# Sequence changes in a nanobody designed against a Ferrimonas DUF2750 protein

The target was a DUF2750 domain-containing protein from Ferrimonas, and the sequence used may represent a single domain of it.

Target sequence: MINMNTVSDTVKRFVDATFEGRGFWGLTKGDEWVICDSAQFENADVLPLWSSESAAREHCVEEWEEYEVAMIPLEDFFEIWLNELNQDGVLIGCDWQLSLDGEEIDAMELAKLYQA

Starting nanobody (VHH, 122 residues): QVQLQESGGGLVQAGGSLRLSCAASGNNVDFRDMGWYRQAPGKERELVAGINSGGRTKYADSVKGRFTISRDNAKNTVYLQMNSLKPEDTAVYYCAVSLIRRGRISLLRWYWGQGTQVTVSS

In silico complex, binder last:
Amino acid sequence: MINMNTVSDTVKRFVDATFEGRGFWGLTKGDEWVICDSAQFENADVLPLWSSESAAREHCVEEWEEYEVAMIPLEDFFEIWLNELNQDGVLIGCDWQLSLDGEEIDAMELAKLYQA
Amino acid sequence: QVQLQESGGGLVQAGGSLRLSCAASGNNVDFRDMGWYRQAPGKERELVAGINSGGRTKYADSVKGRFTISRDNAKNTVYLQMNSLKPEDTAVYYCAVSLIRRGRISLLRWYWGQGTQVTVSS
């Protein structure tokens, strides 16, 4: 059981915004979603997601024209993505800034926050 | 685990040539995109050249006609032939490769080399 008192303000805002917006925004190339290294754990992967299209679009590198911003609907996240991410041990990056300073959370732990 | 080994950097006079190599290790993996980036002191890292698995290339405007990217898929190696070098080409050059994890969702991961110094003297 997650104690809400241990969840950072960034993650709380991310949960509220993605719930209200009914989805998550990520970076894609074609039908493939960008993941990167964890800042906290060696050999761990992170799927960076943003709570708004504009926030995600700030991370598109113009030299790589094939990068796009796409939405994962909230229902698809719970029905499809959670199982895949959990099986692969992929963490969620929450509204990361360009400095790569950001919150990382286990996908199943993040999902529990939407049940409150 | 993917590891990248860059080689071929060094000091060269303006007008000279260098050939960079980057060997990517990893059993039973098909790398999607490969490329070279550079970062000069006090500047942001910028794309120099990229090449996809089908051989389609892309270049920064500043290097078109002077640099040629190529890849050897059997060796998982990407090359950058740098001709007519200018002092402005002085930078640390990083190779980068991407790998696809396929499942019900497909995930694209980029791996970066540690960099090789290229210095072009005037």

The site examined on the target comprised strand residues Lys29, Glu32 to Val34 and Asp45, nearby loops including Asp31, Ile35 to Asp37 and Glu62 to Tyr67, and a helical stretch from Ile80 to Leu85. Numbering ran sequentially along each chain, without an antibody numbering scheme.

All structures were computed, and the effect of each change was inferred from the predicted interface rather than measured. Each trial altered the nanobody in the best design so far, called the reference. The first reference was the starting design, which could not be placed reliably on the target.

Trial 1. Ile100→Arg, Arg104→Asn and Ser106→Leu, all in CDR3, were together predicted to be harmful. Neither the variant nor the starting design settled into a dependable position, so contacts could not explain the decline. The starting design remained the reference.

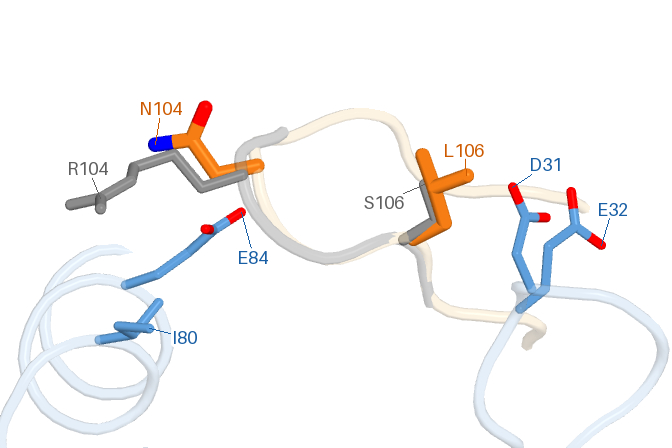
Ser106→Leu and Arg104→Asn near target Asp31, Glu32, Ile80 and Glu84, with old side chains in gray, new ones in orange and target residues in blue. Dashes in these pictures mark polar contacts in a single prediction; the text follows the consensus of the predictions, so the two can differ.

Trial 2. Leu108→Ile in CDR3 was predicted to be very helpful and was carried forward. A well-defined complex appeared, with Ile108 resting against target Glu32 and Val34 and its backbone hydrogen-bonded to that of target Trp33 and Ile35. This pattern resembled the pairing of two β-strands. Isoleucine branches at its β-carbon and favors an extended backbone more than leucine does, which may have helped CDR3 align with the target strand.

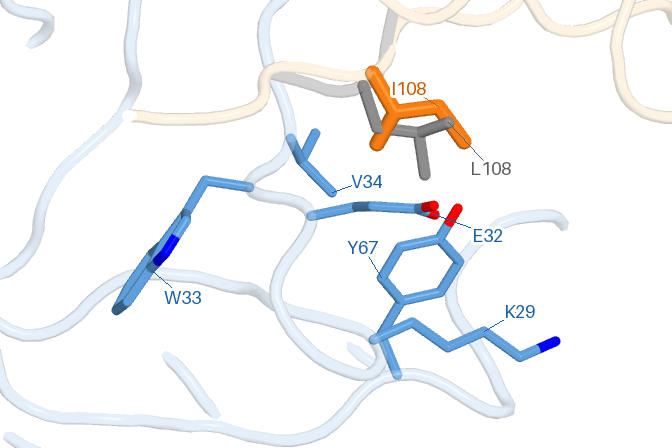
Leu108→Ile beside target Lys29, Glu32, Trp33, Val34 and Tyr67.

Trial 3. The CDR3 combination Arg101→Ala, Ser106→Phe and Leu107→His was predicted to be very harmful and was discarded. In the reference, Arg101 formed salt bridges with target Asp45 and Asp88, Ser106 paired its backbone with target Trp33, and Leu107 lay against target Ile35. The variant had no reliable placement. Removing a positive charge and making a hydrophobic contact more polar were both plausible causes.

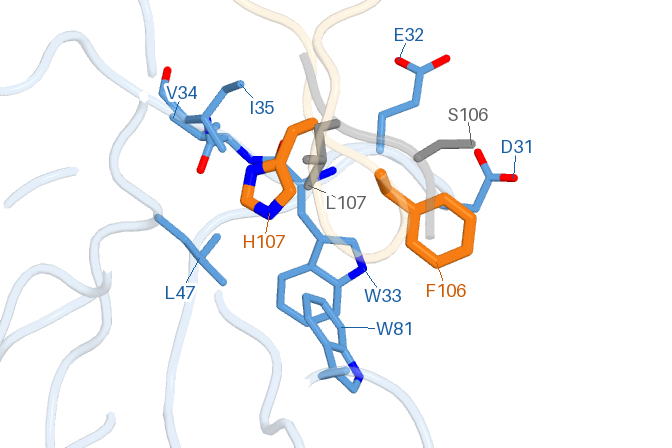
Ser106→Phe and Leu107→His near target Glu32, Trp33 and Ile35, with the variant laid onto the earlier design's pose.

Trial 4. Ser106→Val, Ile108→Val and Arg109→Trp were also predicted to be very harmful, and were not kept. The defined binding geometry disappeared. Arg109 had touched target Ile35 and formed salt bridges with target Asp37 and Asp45, which tryptophan cannot do. Val108 kept β-branching but offered less surface to target Val34. The separate effects could not be resolved.

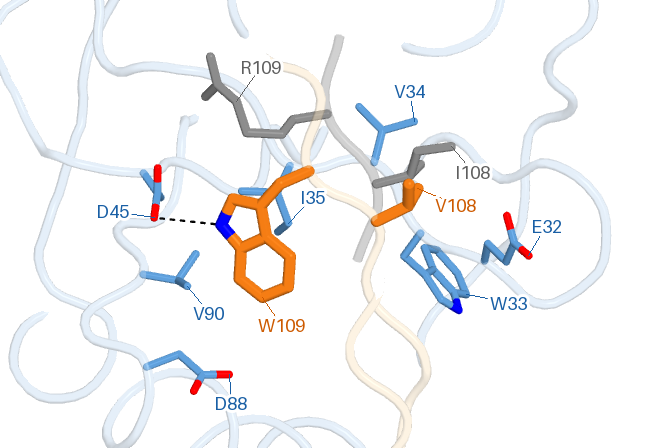
Ile108→Val and Arg109→Trp near target Glu32, Val34, Ile35 and Asp45.

Trial 5. Arg102→Lys, Ser106→Asp and Ile108→Leu were predicted to be strongly harmful, leaving the reference unchanged. The variant could not be positioned with certainty, and restoring the starting leucine at 108 may have been enough to cause this. In addition, Asp106 introduced a negative charge near target Asp31 and Glu32, the residues with which Arg102 had formed salt bridges.

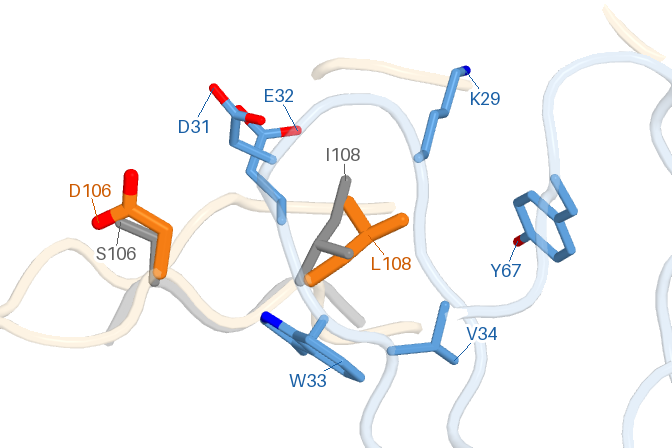
Ile108→Leu and Ser106→Asp near target Asp31, Glu32, Trp33 and Val34.

Trial 6. Arg32→Ala in CDR1, with Arg101→Asn and Ile108→Leu, was predicted to be very harmful and was set aside. Leu108 again coincided with an undefined complex. The variant also lacked the charges that had linked nanobody Arg32 to target Glu32 and nanobody Arg101 to target Asp45 and Asp88, so the leucine could not be blamed alone.

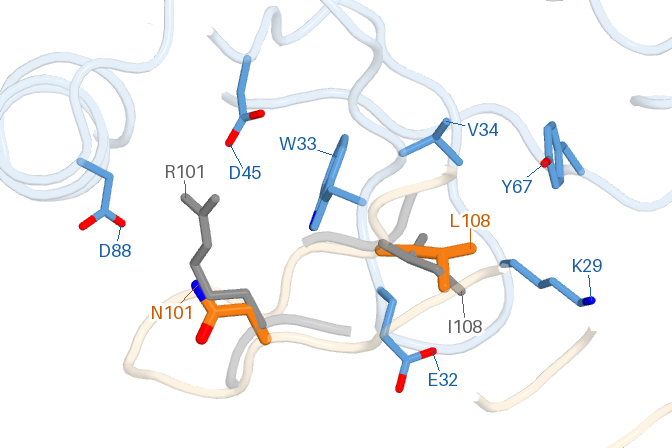
Ile108→Leu and Arg101→Asn near target Val34, Asp45 and Asp88.

Trial 7. Together, Ile100→Arg, Ile105→Phe and Leu107→Ile were predicted to be severely harmful and were dropped. In the reference, Ile100 touched target Glu32, Ile105 sat against target Trp81 and Glu84, and Leu107 met target Ile35. No dependable complex remained. The changes at 105 and 107 preserved hydrophobicity, so shape may have mattered there, although Arg100 could equally have been responsible.

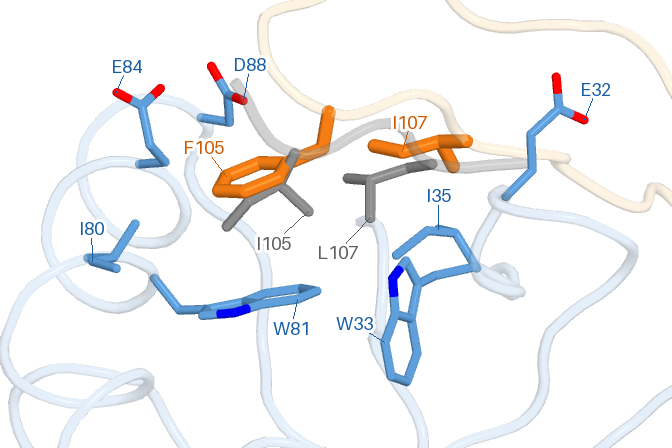
Ile105→Phe and Leu107→Ile near target Ile35, Ile80, Trp81 and Glu84.

Trial 8. Ile100→Val with Ser106→Asn was predicted to be helpful, and this variant became the reference. Val100 kept the contact with target Glu32. Asn106 retained serine's contact with that residue and its backbone pairing with target Trp33, while its amide reached target Asp31 and formed a hydrogen bond. That bond was a possible source of the gain, but neither change was tested alone.

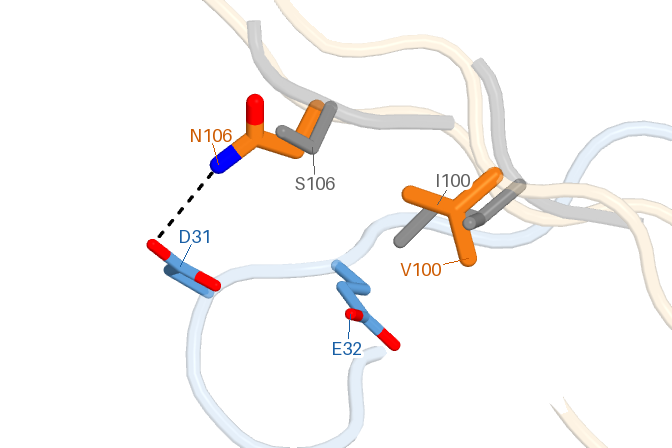
Ser106→Asn and Ile100→Val beside target Asp31 and Glu32.

Trial 9. Val100→Tyr and Ile105→Arg were predicted to be very harmful and were not adopted. The nanobody lost its defined position. Ile105 had nestled against Trp81, Glu84 and Leu85 of the target helix, a largely hydrophobic patch that probably suited arginine poorly. Tyrosine may also have been too bulky where valine had met target Glu32.

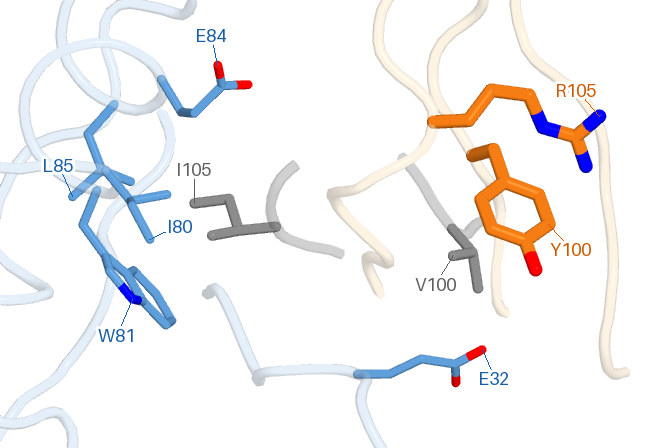
Ile105→Arg and Val100→Tyr near target Glu32, Trp81, Glu84 and Leu85, with the variant laid onto the earlier design's pose.

Trial 10. Arg32→Pro in CDR1 was predicted to be harmless, with no clear gain, so the reference stood. Proline gave up the salt bridge to target Glu32 and made no persistent contact, while nanobody Ile108 gained a contact with target Trp33. The salt bridge thus appeared dispensable in this design.

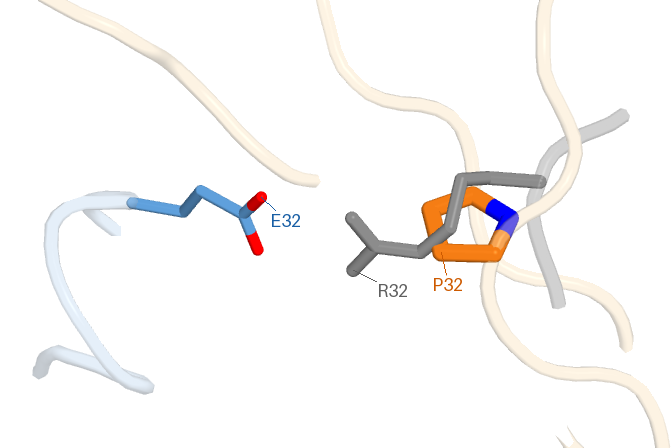
Arg32→Pro beside target Glu32.

Trial 11. Arg104→Thr, Asn106→Phe and Arg109→Lys were predicted to be harmless overall, but did not displace the reference. Thr104 hydrogen-bonded to target Glu84, which arginine had only rested against. Phe106 lost the hydrogen bond to target Asp31 but kept the backbone pairing, suggesting that phenylalanine alone had not caused the loss in trial 3. Lys109 preserved the salt bridges to target Asp37 and Asp45, whereas nanobody Arg102 lost its bridge to target Glu32.

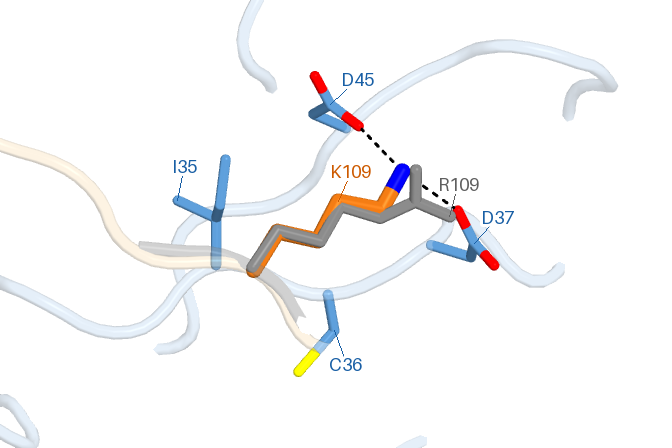
Arg109→Lys beside target Ile35, Cys36, Asp37 and Asp45.

Trial 12. Arg56→Ser in CDR2, with Leu99→Val and Arg109→Lys in CDR3, was predicted to be helpful, and all three changes were retained. Positions 56 and 99 had no lasting target contact before or after. Lys109 kept arginine's contact with target Ile35 and its salt bridges to target Asp37 and Asp45, and fitted more closely against Asp37. Because lysine had also appeared in the neutral trial 11, indirect effects of the other changes could not be excluded.

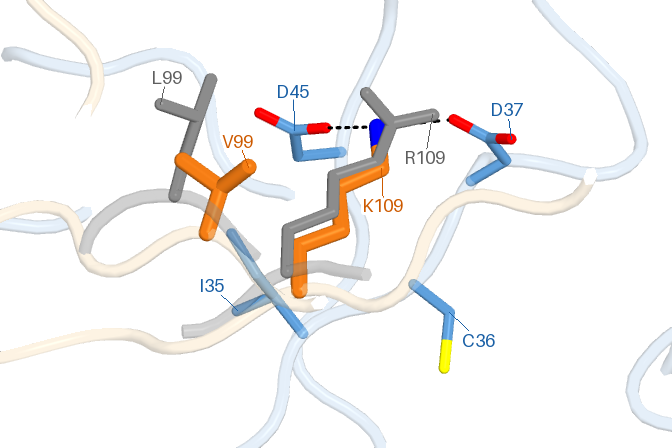
Arg109→Lys and Leu99→Val, with target Ile35, Cys36, Asp37 and Asp45.

Trial 13. Val29→Leu and Phe31→Ile in CDR1, with Arg102→Lys, were predicted to be helpful and gave the next reference. Neither CDR1 position engaged the target consistently, before or after. Lys102 only grazed target Glu32, where arginine had formed a salt bridge, and nanobody Trp110 gained a contact with target Trp64. A small adjustment of the loops was possible, but the contacts did not clearly explain the gain.

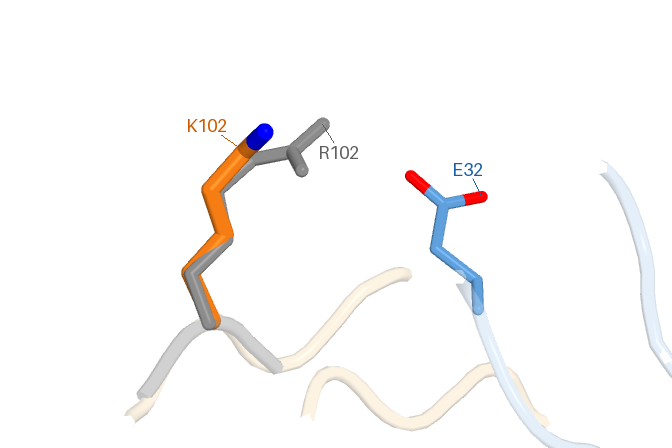
Arg102→Lys beside target Glu32.

Trial 14. Lys58→Leu in CDR2 and Lys109→Ile were predicted to be very harmful and were discarded. Leu58 lost the salt bridge to target Glu66. Ile109 still touched target Ile35 but lost target Cys36 and the bridges to target Asp37 and Asp45. Nanobody framework residue Arg45 also parted from target Glu62 and Glu63. New contacts elsewhere, including backbone bonding between nanobody Trp110 and target Ile35, apparently did not offset the lost charge pairing.

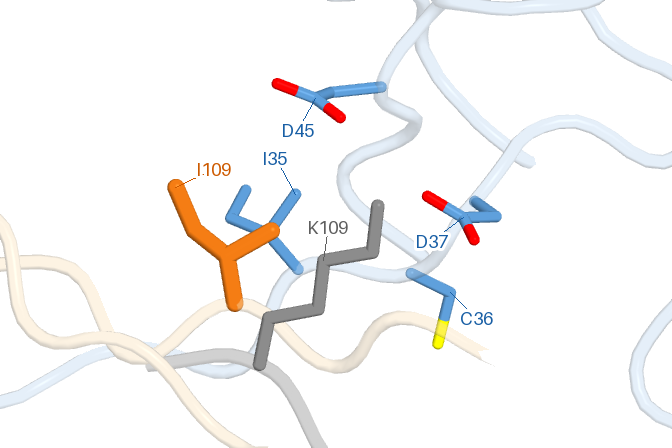
Lys109→Ile beside target Ile35, Cys36, Asp37 and Asp45.

Trial 15. Asp33→Trp in CDR1, with Arg101→Met and Trp110→Val, was predicted to be harmful, and the reference was kept. Position 33 traded its salt bridge to target Lys29 for contact with target Glu63, and position 101 traded its bridge to target Asp45 for contact with target Ile35. Val110 still met target Glu63 and Trp64 but could not supply tryptophan's hydrogen bond to target Tyr67. Nanobody Tyr37 and Arg45 also lost their contacts with the target's acidic loop. Nonpolar contacts seemed a poor substitute for these polar pairings.

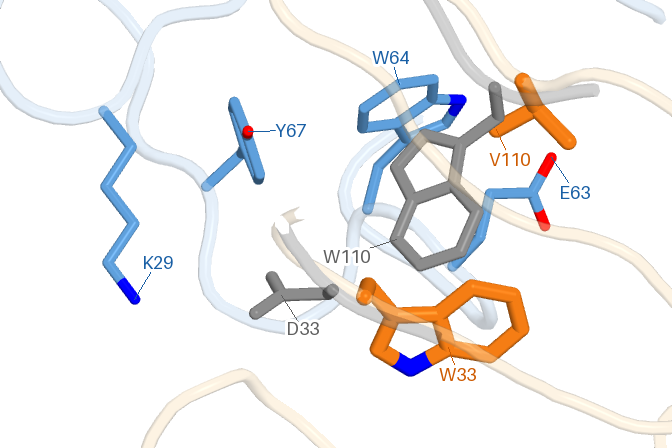
Trp110→Val and Asp33→Trp near target Lys29, Glu63, Trp64 and Tyr67.

Trial 16. Ile105→Thr and Lys109→Gly were predicted to be strongly harmful and were not carried forward. Thr105 stayed against target Trp81 and added hydrogen bonding to target Glu84. Gly109, lacking a side chain, lost the bridges to target Asp37 and Asp45 and only brushed target Ile35. Nanobody Asp33, Tyr37 and Trp110 also lost contacts. As in trials 4 and 14, a large decline accompanied removal of the charge at 109, although threonine may have contributed.

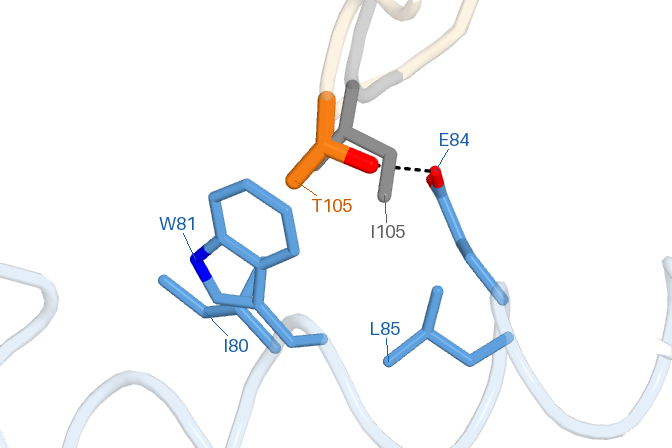
Ile105→Thr beside target Ile80, Trp81, Glu84 and Leu85.

Trial 17. Asn106→His with Lys109→Arg was predicted to be harmful and was not kept. His106 maintained the backbone pairing with target Trp33 and touched target Asp31, but without the hydrogen bond. Arg109 kept its salt bridges but lost lysine's close fit against target Cys36 and Asp37. This agreed with a preference for lysine without establishing one.

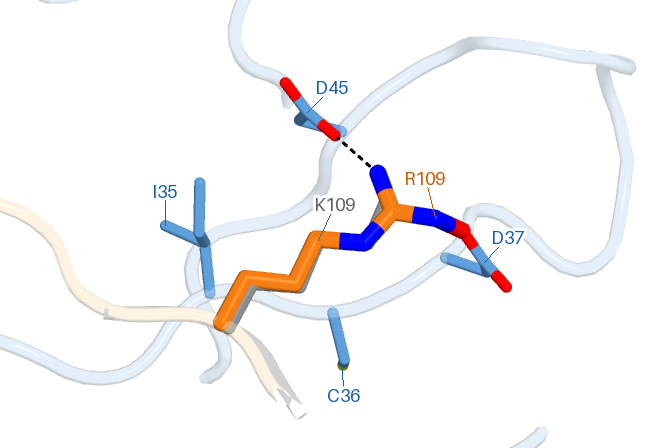
Lys109→Arg beside target Ile35, Cys36, Asp37 and Asp45.

Trial 18. Arg104→Gly and Asn106→Ser were predicted to be harmless, though no better than the reference, which was retained. Gly104 gave up arginine's contact with target Ile80 and scarcely reached target Glu84. Ser106 kept the backbone pairing but lost the hydrogen bond to target Asp31, and nanobody Asp33 lost its bridge to target Lys29. None of these interactions appeared essential, which weakened the hydrogen-bond explanation for trial 8.

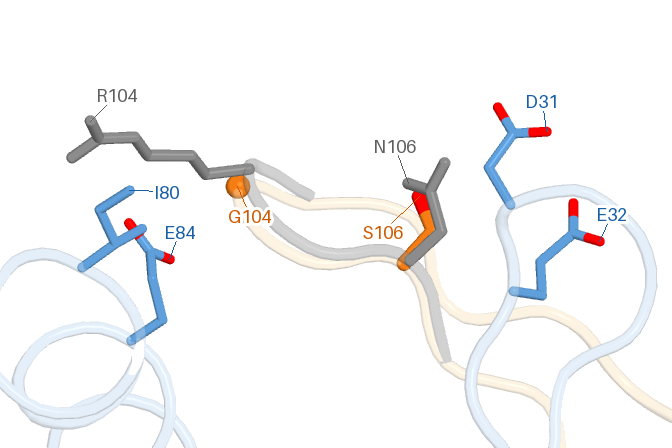
Asn106→Ser and Arg104→Gly near target Asp31, Glu32, Ile80 and Glu84.

Trial 19. Val100→Asn and Ile108→Phe were predicted to be very harmful and were discarded. Asn100 hydrogen-bonded to target Glu32, and Phe108 kept the backbone pairing while extending its contacts to target Lys29, Trp33 and Tyr67. However, nanobody Arg45 lost its bridges to target Glu62 and Glu63, and nanobody Trp110 lost contact with target Glu63. The larger ring may have shifted the nanobody away from that loop, though the role of Asn100 was not separated.

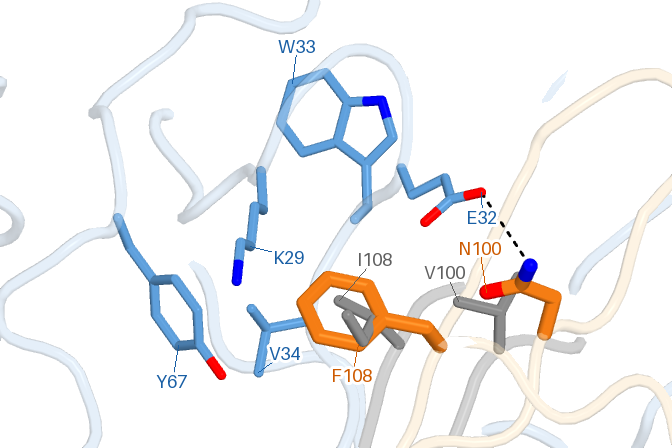
Ile108→Phe and Val100→Asn near target Lys29, Glu32, Trp33, Val34 and Tyr67.

The best design overall came from trial 13. It had a confidently modelled interface and was predicted to be far better than the start. It carried Val29→Leu, Phe31→Ile, Arg56→Ser, Leu99→Val, Ile100→Val, Arg102→Lys, Ser106→Asn, Leu108→Ile and Arg109→Lys.

Final sequence: QVQLQESGGGLVQAGGSLRLSCAASGNNLDIRDMGWYRQAPGKERELVAGINSGGSTKYADSVKGRFTISRDNAKNTVYLQMNSLKPEDTAVYYCAVSVVRKGRINLIKWYWGQGTQVTVSS

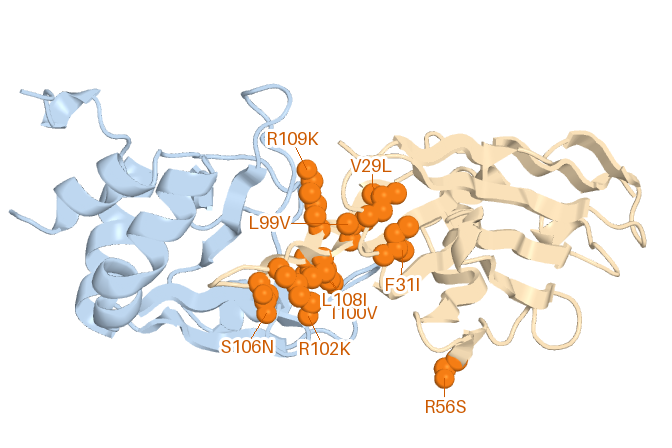
The final complex, with the target in pale blue, the nanobody in pale orange and side chains that differ from the start as orange spheres.

The predictions favored a CDR3 that paired its backbone with target Trp33 and Ile35 through positions 106 and 108. Isoleucine at 108 was the only improvement isolated by a single change. Position 109 appeared to need a positive charge facing target Asp37 and Asp45, with lysine perhaps preferable to arginine. The favored designs also had a compact aliphatic residue at 100, Arg101 near target Asp45, Ile105 against target Trp81, and Leu107 against target Ile35. At the target's acidic loop, the best design placed Trp110 against Glu63, Trp64 and Tyr67, Arg45 against Glu62 and Glu63, and Lys58 against Glu66. Nanobody positions 32, 102, 104 and 106 tolerated at least some substitutions.

The predictions argued against leucine at 108 and, from combined changes only, against valine or phenylalanine there, uncharged residues at 58, 101 or 109, and bulky residues at 100 or 105. Added hydrophobic contacts or hydrogen bonds did not rescue variants that gave up charge pairing with target Asp37, Asp45, Glu62 or Glu63.